The target is an ABC transporter ATP-binding protein from Lactobacillaceae.

Target sequence: MAKNPKLLLCDEPTGALDYTTGKQVLQLLSQASRTFHKTVIIITHNSEIAKMADRIIHINDAKVRSVVDQVKPTPVAEISW

Starting binder sequence: PRIFVITISKKLQKKFRRYLVRKLAKLLGVPEEVPDEEEEEEDPELEEAAEEVAKIIVAANPDDDRIIFSFPVNQ

This is the structural model for those sequences.
Amino acid sequence: MAKNPKLLLCDEPTGALDYTTGKQVLQLLSQASRTFHKTVIIITHNSEIAKMADRIIHINDAKVRSVVDQVKPTPVAEISW
Amino acid sequence: PRIFVITISKKLQKKFRRYLVRKLAKLLGVPEEVPDEEEEEEDPELEEAAEEVAKIIVAANPDDDRIIFSFPVNQ
Repeated sequence: MAKNPKLLLCDEPTGALDYTTGKQVLQLLSQASRTFHKTVIIITHNSEIAKMADRIIHINDAKVRSVVDQVKPTPVAEISW
Repeated sequence: PRIFVITISKKLQKKFRRYLVRKLAKLLGVPEEVPDEEEEEEDPELEEAAEEVAKIIVAANPDDDRIIFSFPVNQ
């Protein structure tokens, strides 16, 4: 049953979207996590999007370079790119 | 932590996503996929990075489960 998915993986969710639509998508992803308690994984090249994360994983040259815990993620409404 | 953002260059994203999905499925005990190993060039460093990331994600949610969805936005 697809009634209760626990993990959502999104690859470059804003990549083909205008800014307004991209922000709406990120707000939906944030809601999935904060309200519906899903694990959300976002893969992106845009470091501004990382501001919404609880944990940021930086990959450079095919290697994990850092793992950063963000105590107070930036609300999606306040992120600009 | 429930929202993870993985920052990675555009050029590596599709391959990284494929490795990450496979590694997450293995760690979470999802049924084995039939490997489609002949469709892509190997990148052992990137595969190792995806495995490391998968372990970080699963360790953050040790009692979870069970269903993985992928949204390939740029299909």

Every structure and outcome here is a computed prediction, and none has been tested at the bench.

T7N, in the binder's first strand, has a neutral predicted influence on binding. Threonine and asparagine make the same backbone hydrogen bonds to target I57 and I59, while the hydrogen bond to target H58 becomes a simple contact. That bond seems dispensable, and the starting binder remains the working design.

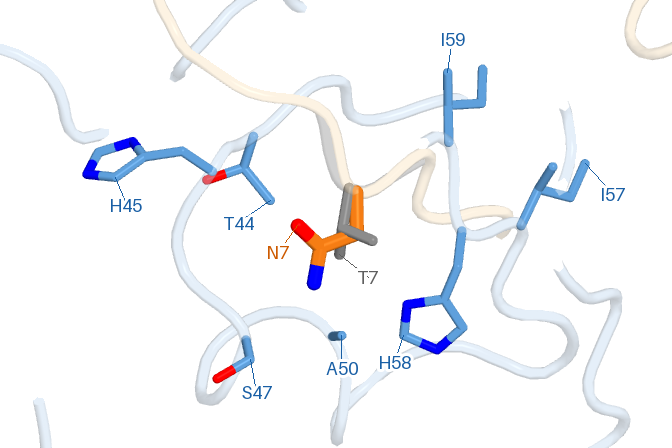
T7N near target I57, H58 and I59, with the old side chain gray, the new one orange and target residues blue. Throughout, dashed lines are the polar contacts of just the one model drawn; a bond that most other predictions lack is treated as absent in the text.

The R2Q, E33Q, R66E mutant is expected to bind about as well as the working design. Binder Q2 keeps the backbone bond to target V40 but leaves H37, and position 33 has no lasting contact either way. R66E removes a positive charge from beside target K6, which sounds helpful, yet the glutamate only grazes that lysine. The edits are dropped.

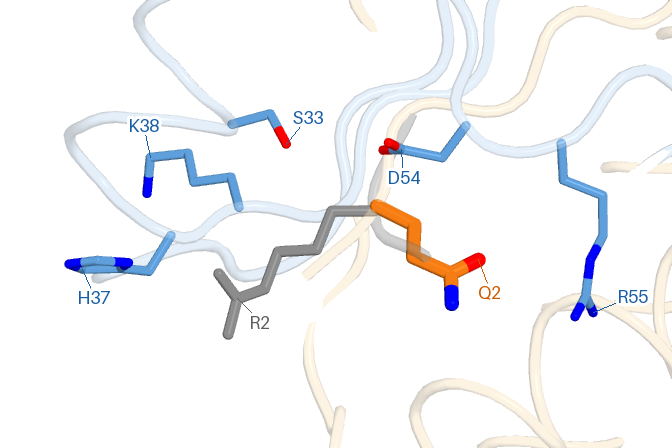
R2Q beside target H37, K38 and D54.

With F69L, predicted affinity stays put. The phenylalanine, in the binder's second strand, only brushes target P5, L7, L8 and L9, and the leucine is just as loosely placed against L7 and L9. With so little contact there seems little to lose, and the working design is unchanged.

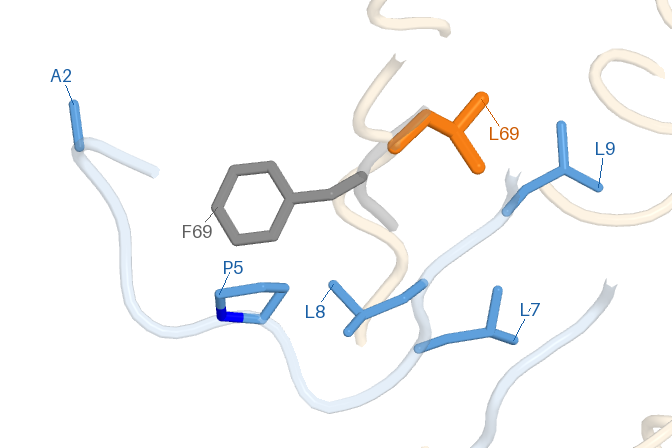
F69L near target P5, L7, L8 and L9.

The I8L variant's modelled engagement with the target fades. Both side chains lie against target I59, and both backbones bond to T44, so the local contacts don't explain the decline. Isoleucine branches close to the backbone and generally suits strands better than leucine, which may matter at this end of the first strand. I8 stays.

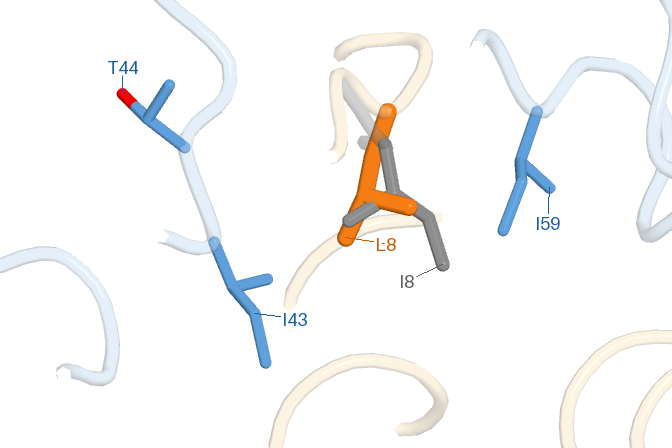
I8L among target I43, T44 and I59.

Relative to the working design, V21S with F69L and S70A is predicted to bind better. The second strand, which only skimmed the target here, now settles in. Binder L69 makes backbone hydrogen bonds to target L8 and C10 and nestles against L9, I41 and I43. Binder A70 bonds through its backbone to target I41 and I43 and touches L29, while S21, in the first helix, meets target L9.

The binder thus gains strand pairing on both sides of its second strand. F69L changed little alone, so the gain presumably needs at least one of its companions. All three edits enter the working design.

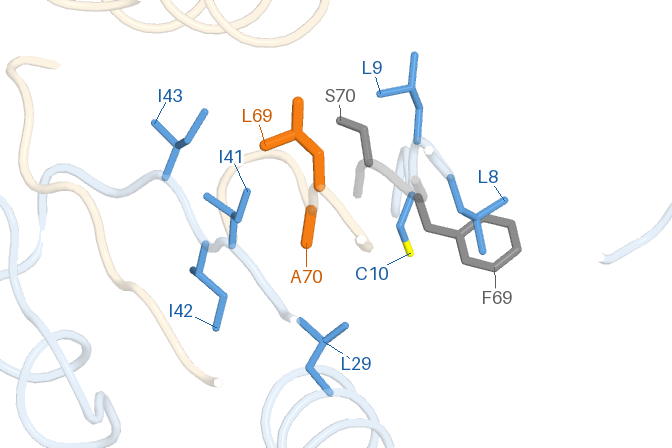
F69L and S70A near target L8, C10, I41 and I43, with the old binder overlaid on the new pose.

Our model suggests that L12M, Q13N and L69Y together hinder recognition of the target. In the first helix, M12 makes no lasting contact and N13 gains hydrogen bonds to target D11 and E12. But Y69 loses the leucine's backbone bonds and hydrophobic contacts, merely brushing target P5 and L7. The bulkier ring may not fit the paired strand, though it is not tested alone. None of these edits is kept.

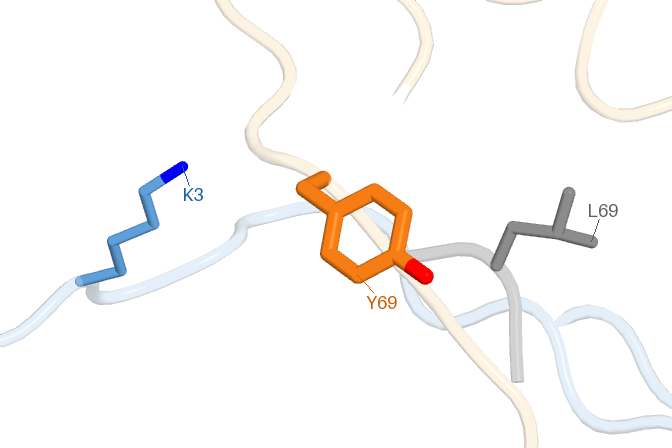
L69Y near target K3, with the old binder overlaid on the new pose.

The combination of V5L, I8S and K10G strongly disfavors binding in the prediction. The binder shifts on the target. Its L5 keeps the backbone bonds to target R55 and I57 but trades A53 for T44 and I49. Binder S8 hydrogen-bonds to the backbone of target I59, giving up the hydrophobic contact there and the bond to T44, and G10 loses a faint touch on target H45. Given the I8L result, position 8 is a plausible culprit, but any of the three could contribute. All are discarded.

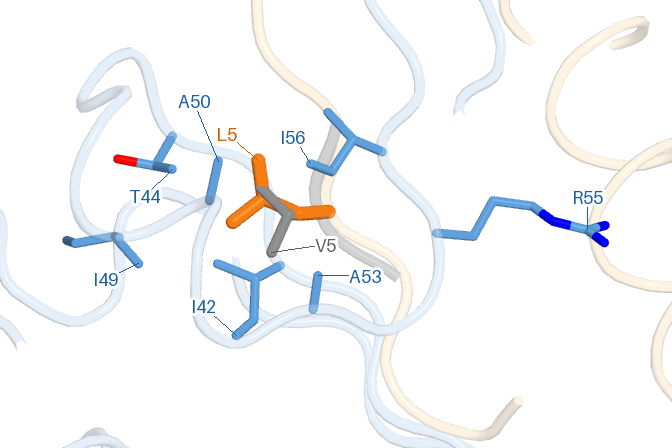
V5L among target I42, T44, I49, A50 and A53.

The R66F mutant is expected to bind more avidly than the working design. The arginine sat near target K38, like charge against like. The phenylalanine rests on target T39 and takes over the backbone bonds to K6 and L8 from binder I67, as the second strand slides along by one residue.

Binder I67 and L69 now pair with target T39, I41 and I43, and binder I68 with L8 and C10. In the preceding loop, binder D63 and D64 bond to target K6, and D65 forms a salt bridge with K38. Swapping a repelled charge for a strand-friendly ring plausibly allows this arrangement. R66F joins the working design.

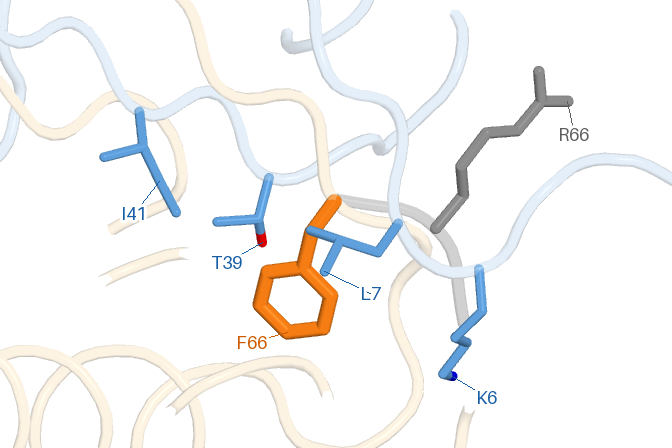
R66F near target K6, L7, T39 and I41, with the old binder overlaid on the new pose.

With R17K, computed affinity holds level. The arginine, in the first helix, forms a salt bridge with target D11. The lysine pairs with E12 instead and bonds to the backbone of C10, and both lean on target I43. Either positive side chain can apparently find an acidic partner here, and R17 is retained.

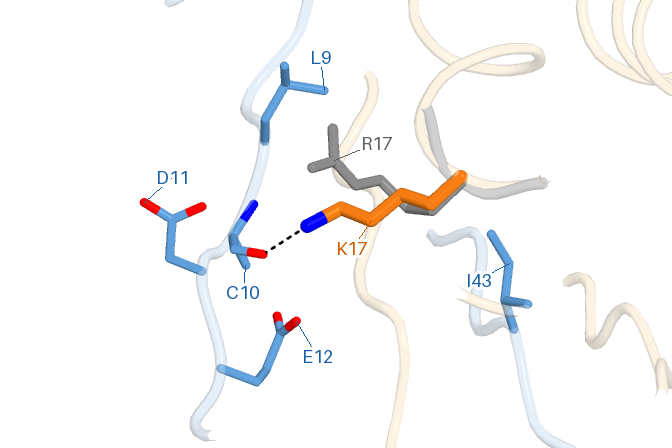
R17K near target C10, D11, E12 and I43.

The D65E variant's predicted engagement remains steady. The longer acid touches target N4 instead of K6, but preserves the salt bridge to K38 and the backbone bond to T39. This loop position seems to have room for the extra length. The working design keeps D65.

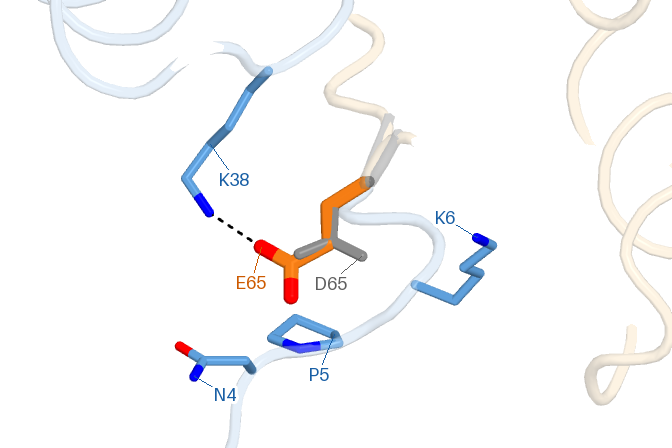
D65E near target N4, K6 and K38.

Compared with the working design, L46I with E52Q and L69M is predicted to bind about the same. In the second helix, positions 46 and 52 still touch target A62 and V64, respectively. Binder M69 keeps the leucine's backbone bonds and its contacts with target C10 and L29, and adds V25. A flexible hydrophobic chain seems an adequate substitute, but the edits are not carried forward.

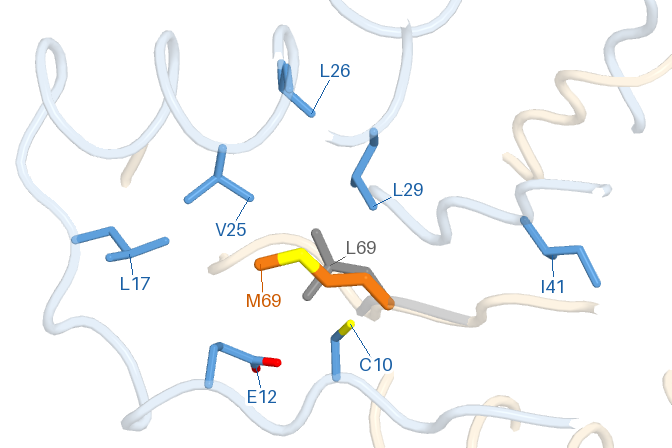
L69M near target C10, V25, L29 and I41.

Our model suggests that I68Q weakens recognition. The isoleucine lies against target L7, L9 and I41 and makes backbone bonds to L8 and C10. The glutamine loses all of this and ends up by target K3 and P5. A polar amide is probably a poor match for that greasy patch, and the strand pairing goes with it. I68 stays.

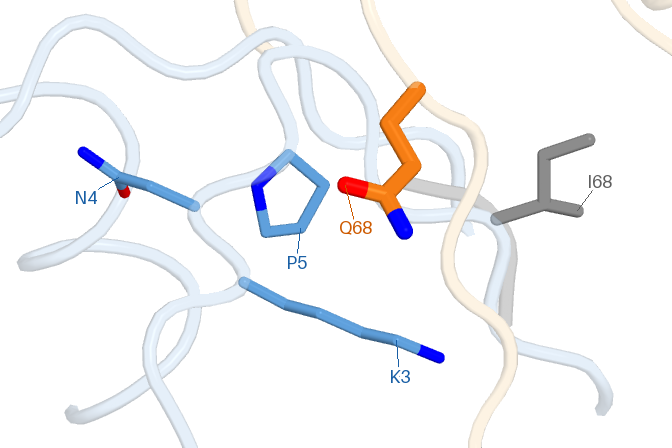
I68Q near target K3, N4 and P5, with the old binder overlaid on the new pose.

F66K, in the second strand, is predicted to disfavor binding. The lysine lies by target K38 and gives up the backbone bonds to K6 and L8. Binder I67 bonds to target K6 again, and the loop's bonds to K6 and salt bridge to K38 vanish. This resembles the arrangement with arginine, supporting the idea that positive charge is unwelcome here. F66 is retained.

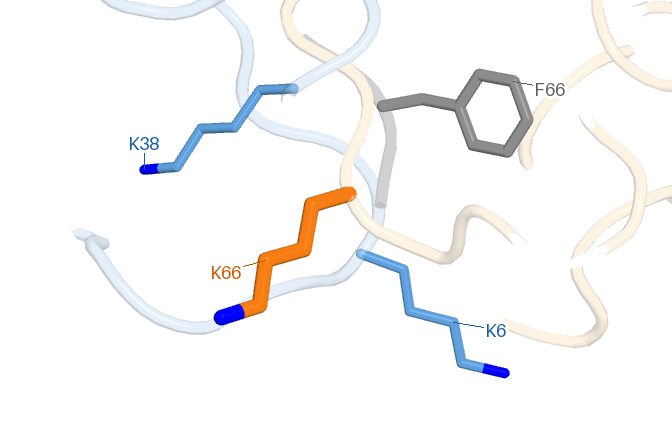
F66K near target K6 and K38, with the old binder overlaid on the new pose.

The I3N, V53P, L69M mutant is expected to bind far less avidly than the working design. It cannot be placed reliably on the target, so only the old contacts offer clues. Binder I3 fitted among target S30, S33, R34, M52 and A53, where a smaller, polar asparagine may sit poorly. Binder V53 touched target I57 from the second helix, which proline could disrupt. L69M was tolerated earlier, making the other two likelier causes. The design is set aside.

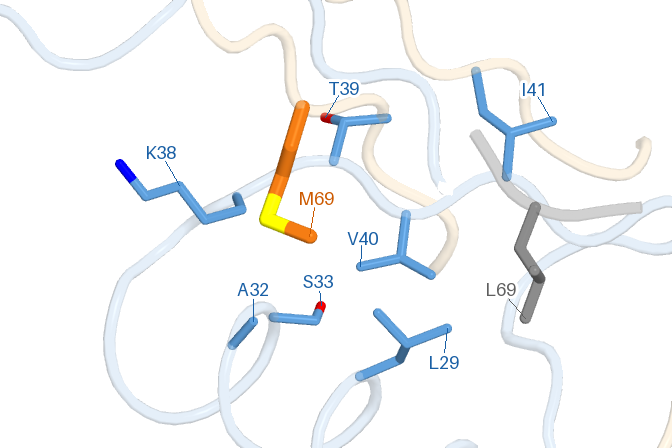
L69M with target L29, T39, V40 and I41, the variant overlaid on the earlier design's pose.

With D65I, modelled affinity is about the same. The salt bridge to target K38 disappears, but the isoleucine lies against K6, L8 and K38 and keeps the backbone bond to T39. All three residues tried at 65 make that bond, so it may matter more than the charge. The working design stands.

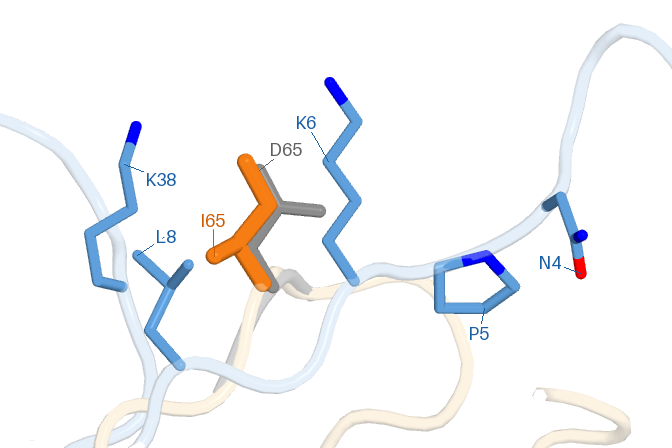
D65I near target K6, L8 and K38.

The V5Q variant's computed engagement holds steady. The valine touches target I49, A50 and A53, whereas the glutamine touches T44 and A50. The backbone bonds to target R55 and I57 survive, suggesting that this first-strand position can take a polar side chain while the pairing holds. V5 is kept.

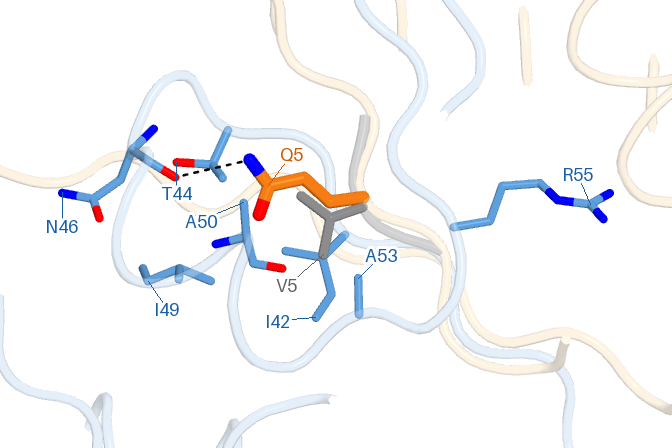
V5Q among target T44, I49, A50 and A53.

Relative to the working design, I3M with A60S and F66Y is expected to bind similarly. Binder M3 trades target S30, S33 and R34 for V40, while keeping M52, A53 and its backbone bonds. Position 60 stays only faintly in touch with target R55. Binder Y66 preserves the pairing with target K6 and L8 and adds contact with L7 and I41, so either ring seems to serve. The edits are not adopted.

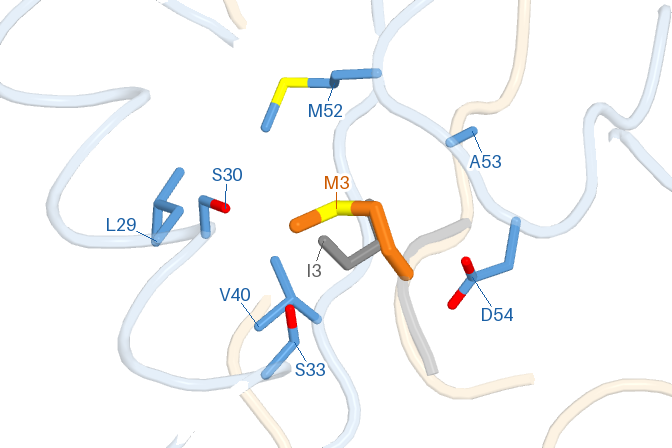
I3M near target S30, S33, V40, M52 and A53.

Our model suggests that F4T, L20K and I67K together severely hinder recognition. No dependable bound structure emerges. Binder F4 lay against target T39 and R55, L20 lightly touched I41 and I43, and I67 met L8, L29 and K38. Shrinking one hydrophobic side chain and charging two others could upset both the interface and the binder's fold, though the effects cannot be separated. All three are dropped.

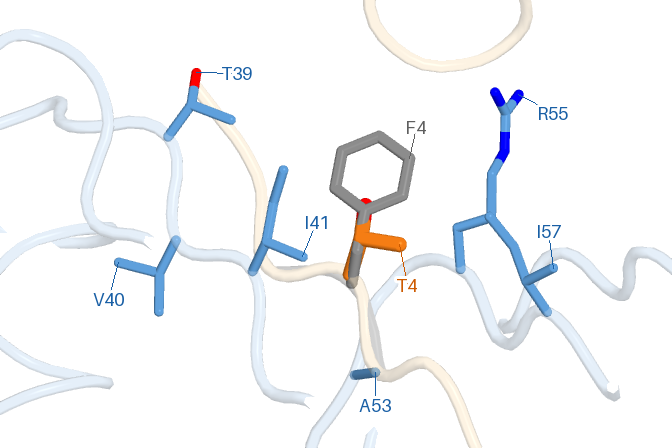
F4T near target T39, V40, I41 and R55.

The best design overall carries V21S, R66F, F69L and S70A. It is predicted to bind better than the starting binder, with a confidently modelled interface.

Final binder sequence: PRIFVITISKKLQKKFRRYLSRKLAKLLGVPEEVPDEEEEEEDPELEEAAEEVAKIIVAANPDDDFIILAFPVNQ

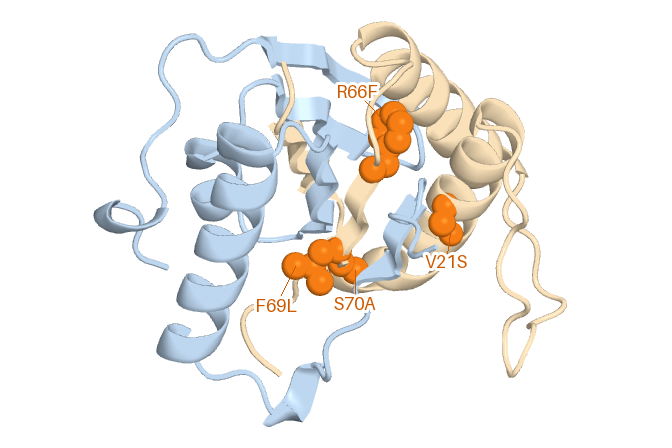
The final complex, with the target pale blue, the binder pale orange and the side chains that differ from the start as orange spheres.

The predictions favor a binder that fills in this target's sheet with two strands. Binder residues 2 to 8 pair with target V40 to T44 on one side and D54 to I59 on the other. Residues 65 to 71 run between target K6 to C10 and T39 to T44.

The clearest side-chain preferences are isoleucine at binder position 8, against target I59; an aromatic ring at 66, near T39; and a hydrophobic residue at 68, against L7, L9 and I41. Evidence from combined edits also favors leucine or methionine at 69, isoleucine or methionine at 3, and keeping binder F4, L20 and I67. Binder S21 and A70 are best kept together, since their roles are not separated. Positions 5, 7 and 65 tolerate changes that preserve their backbone bonds, and 17 accepts either arginine or lysine.

The models argue against positive charge at binder position 66, beside target K38, and against glutamine at 68 or even leucine at 8. Less certainly, they discourage tyrosine at 69, proline in the second helix, and polar replacements for the hydrophobic residues at 3, 4, 20 and 67.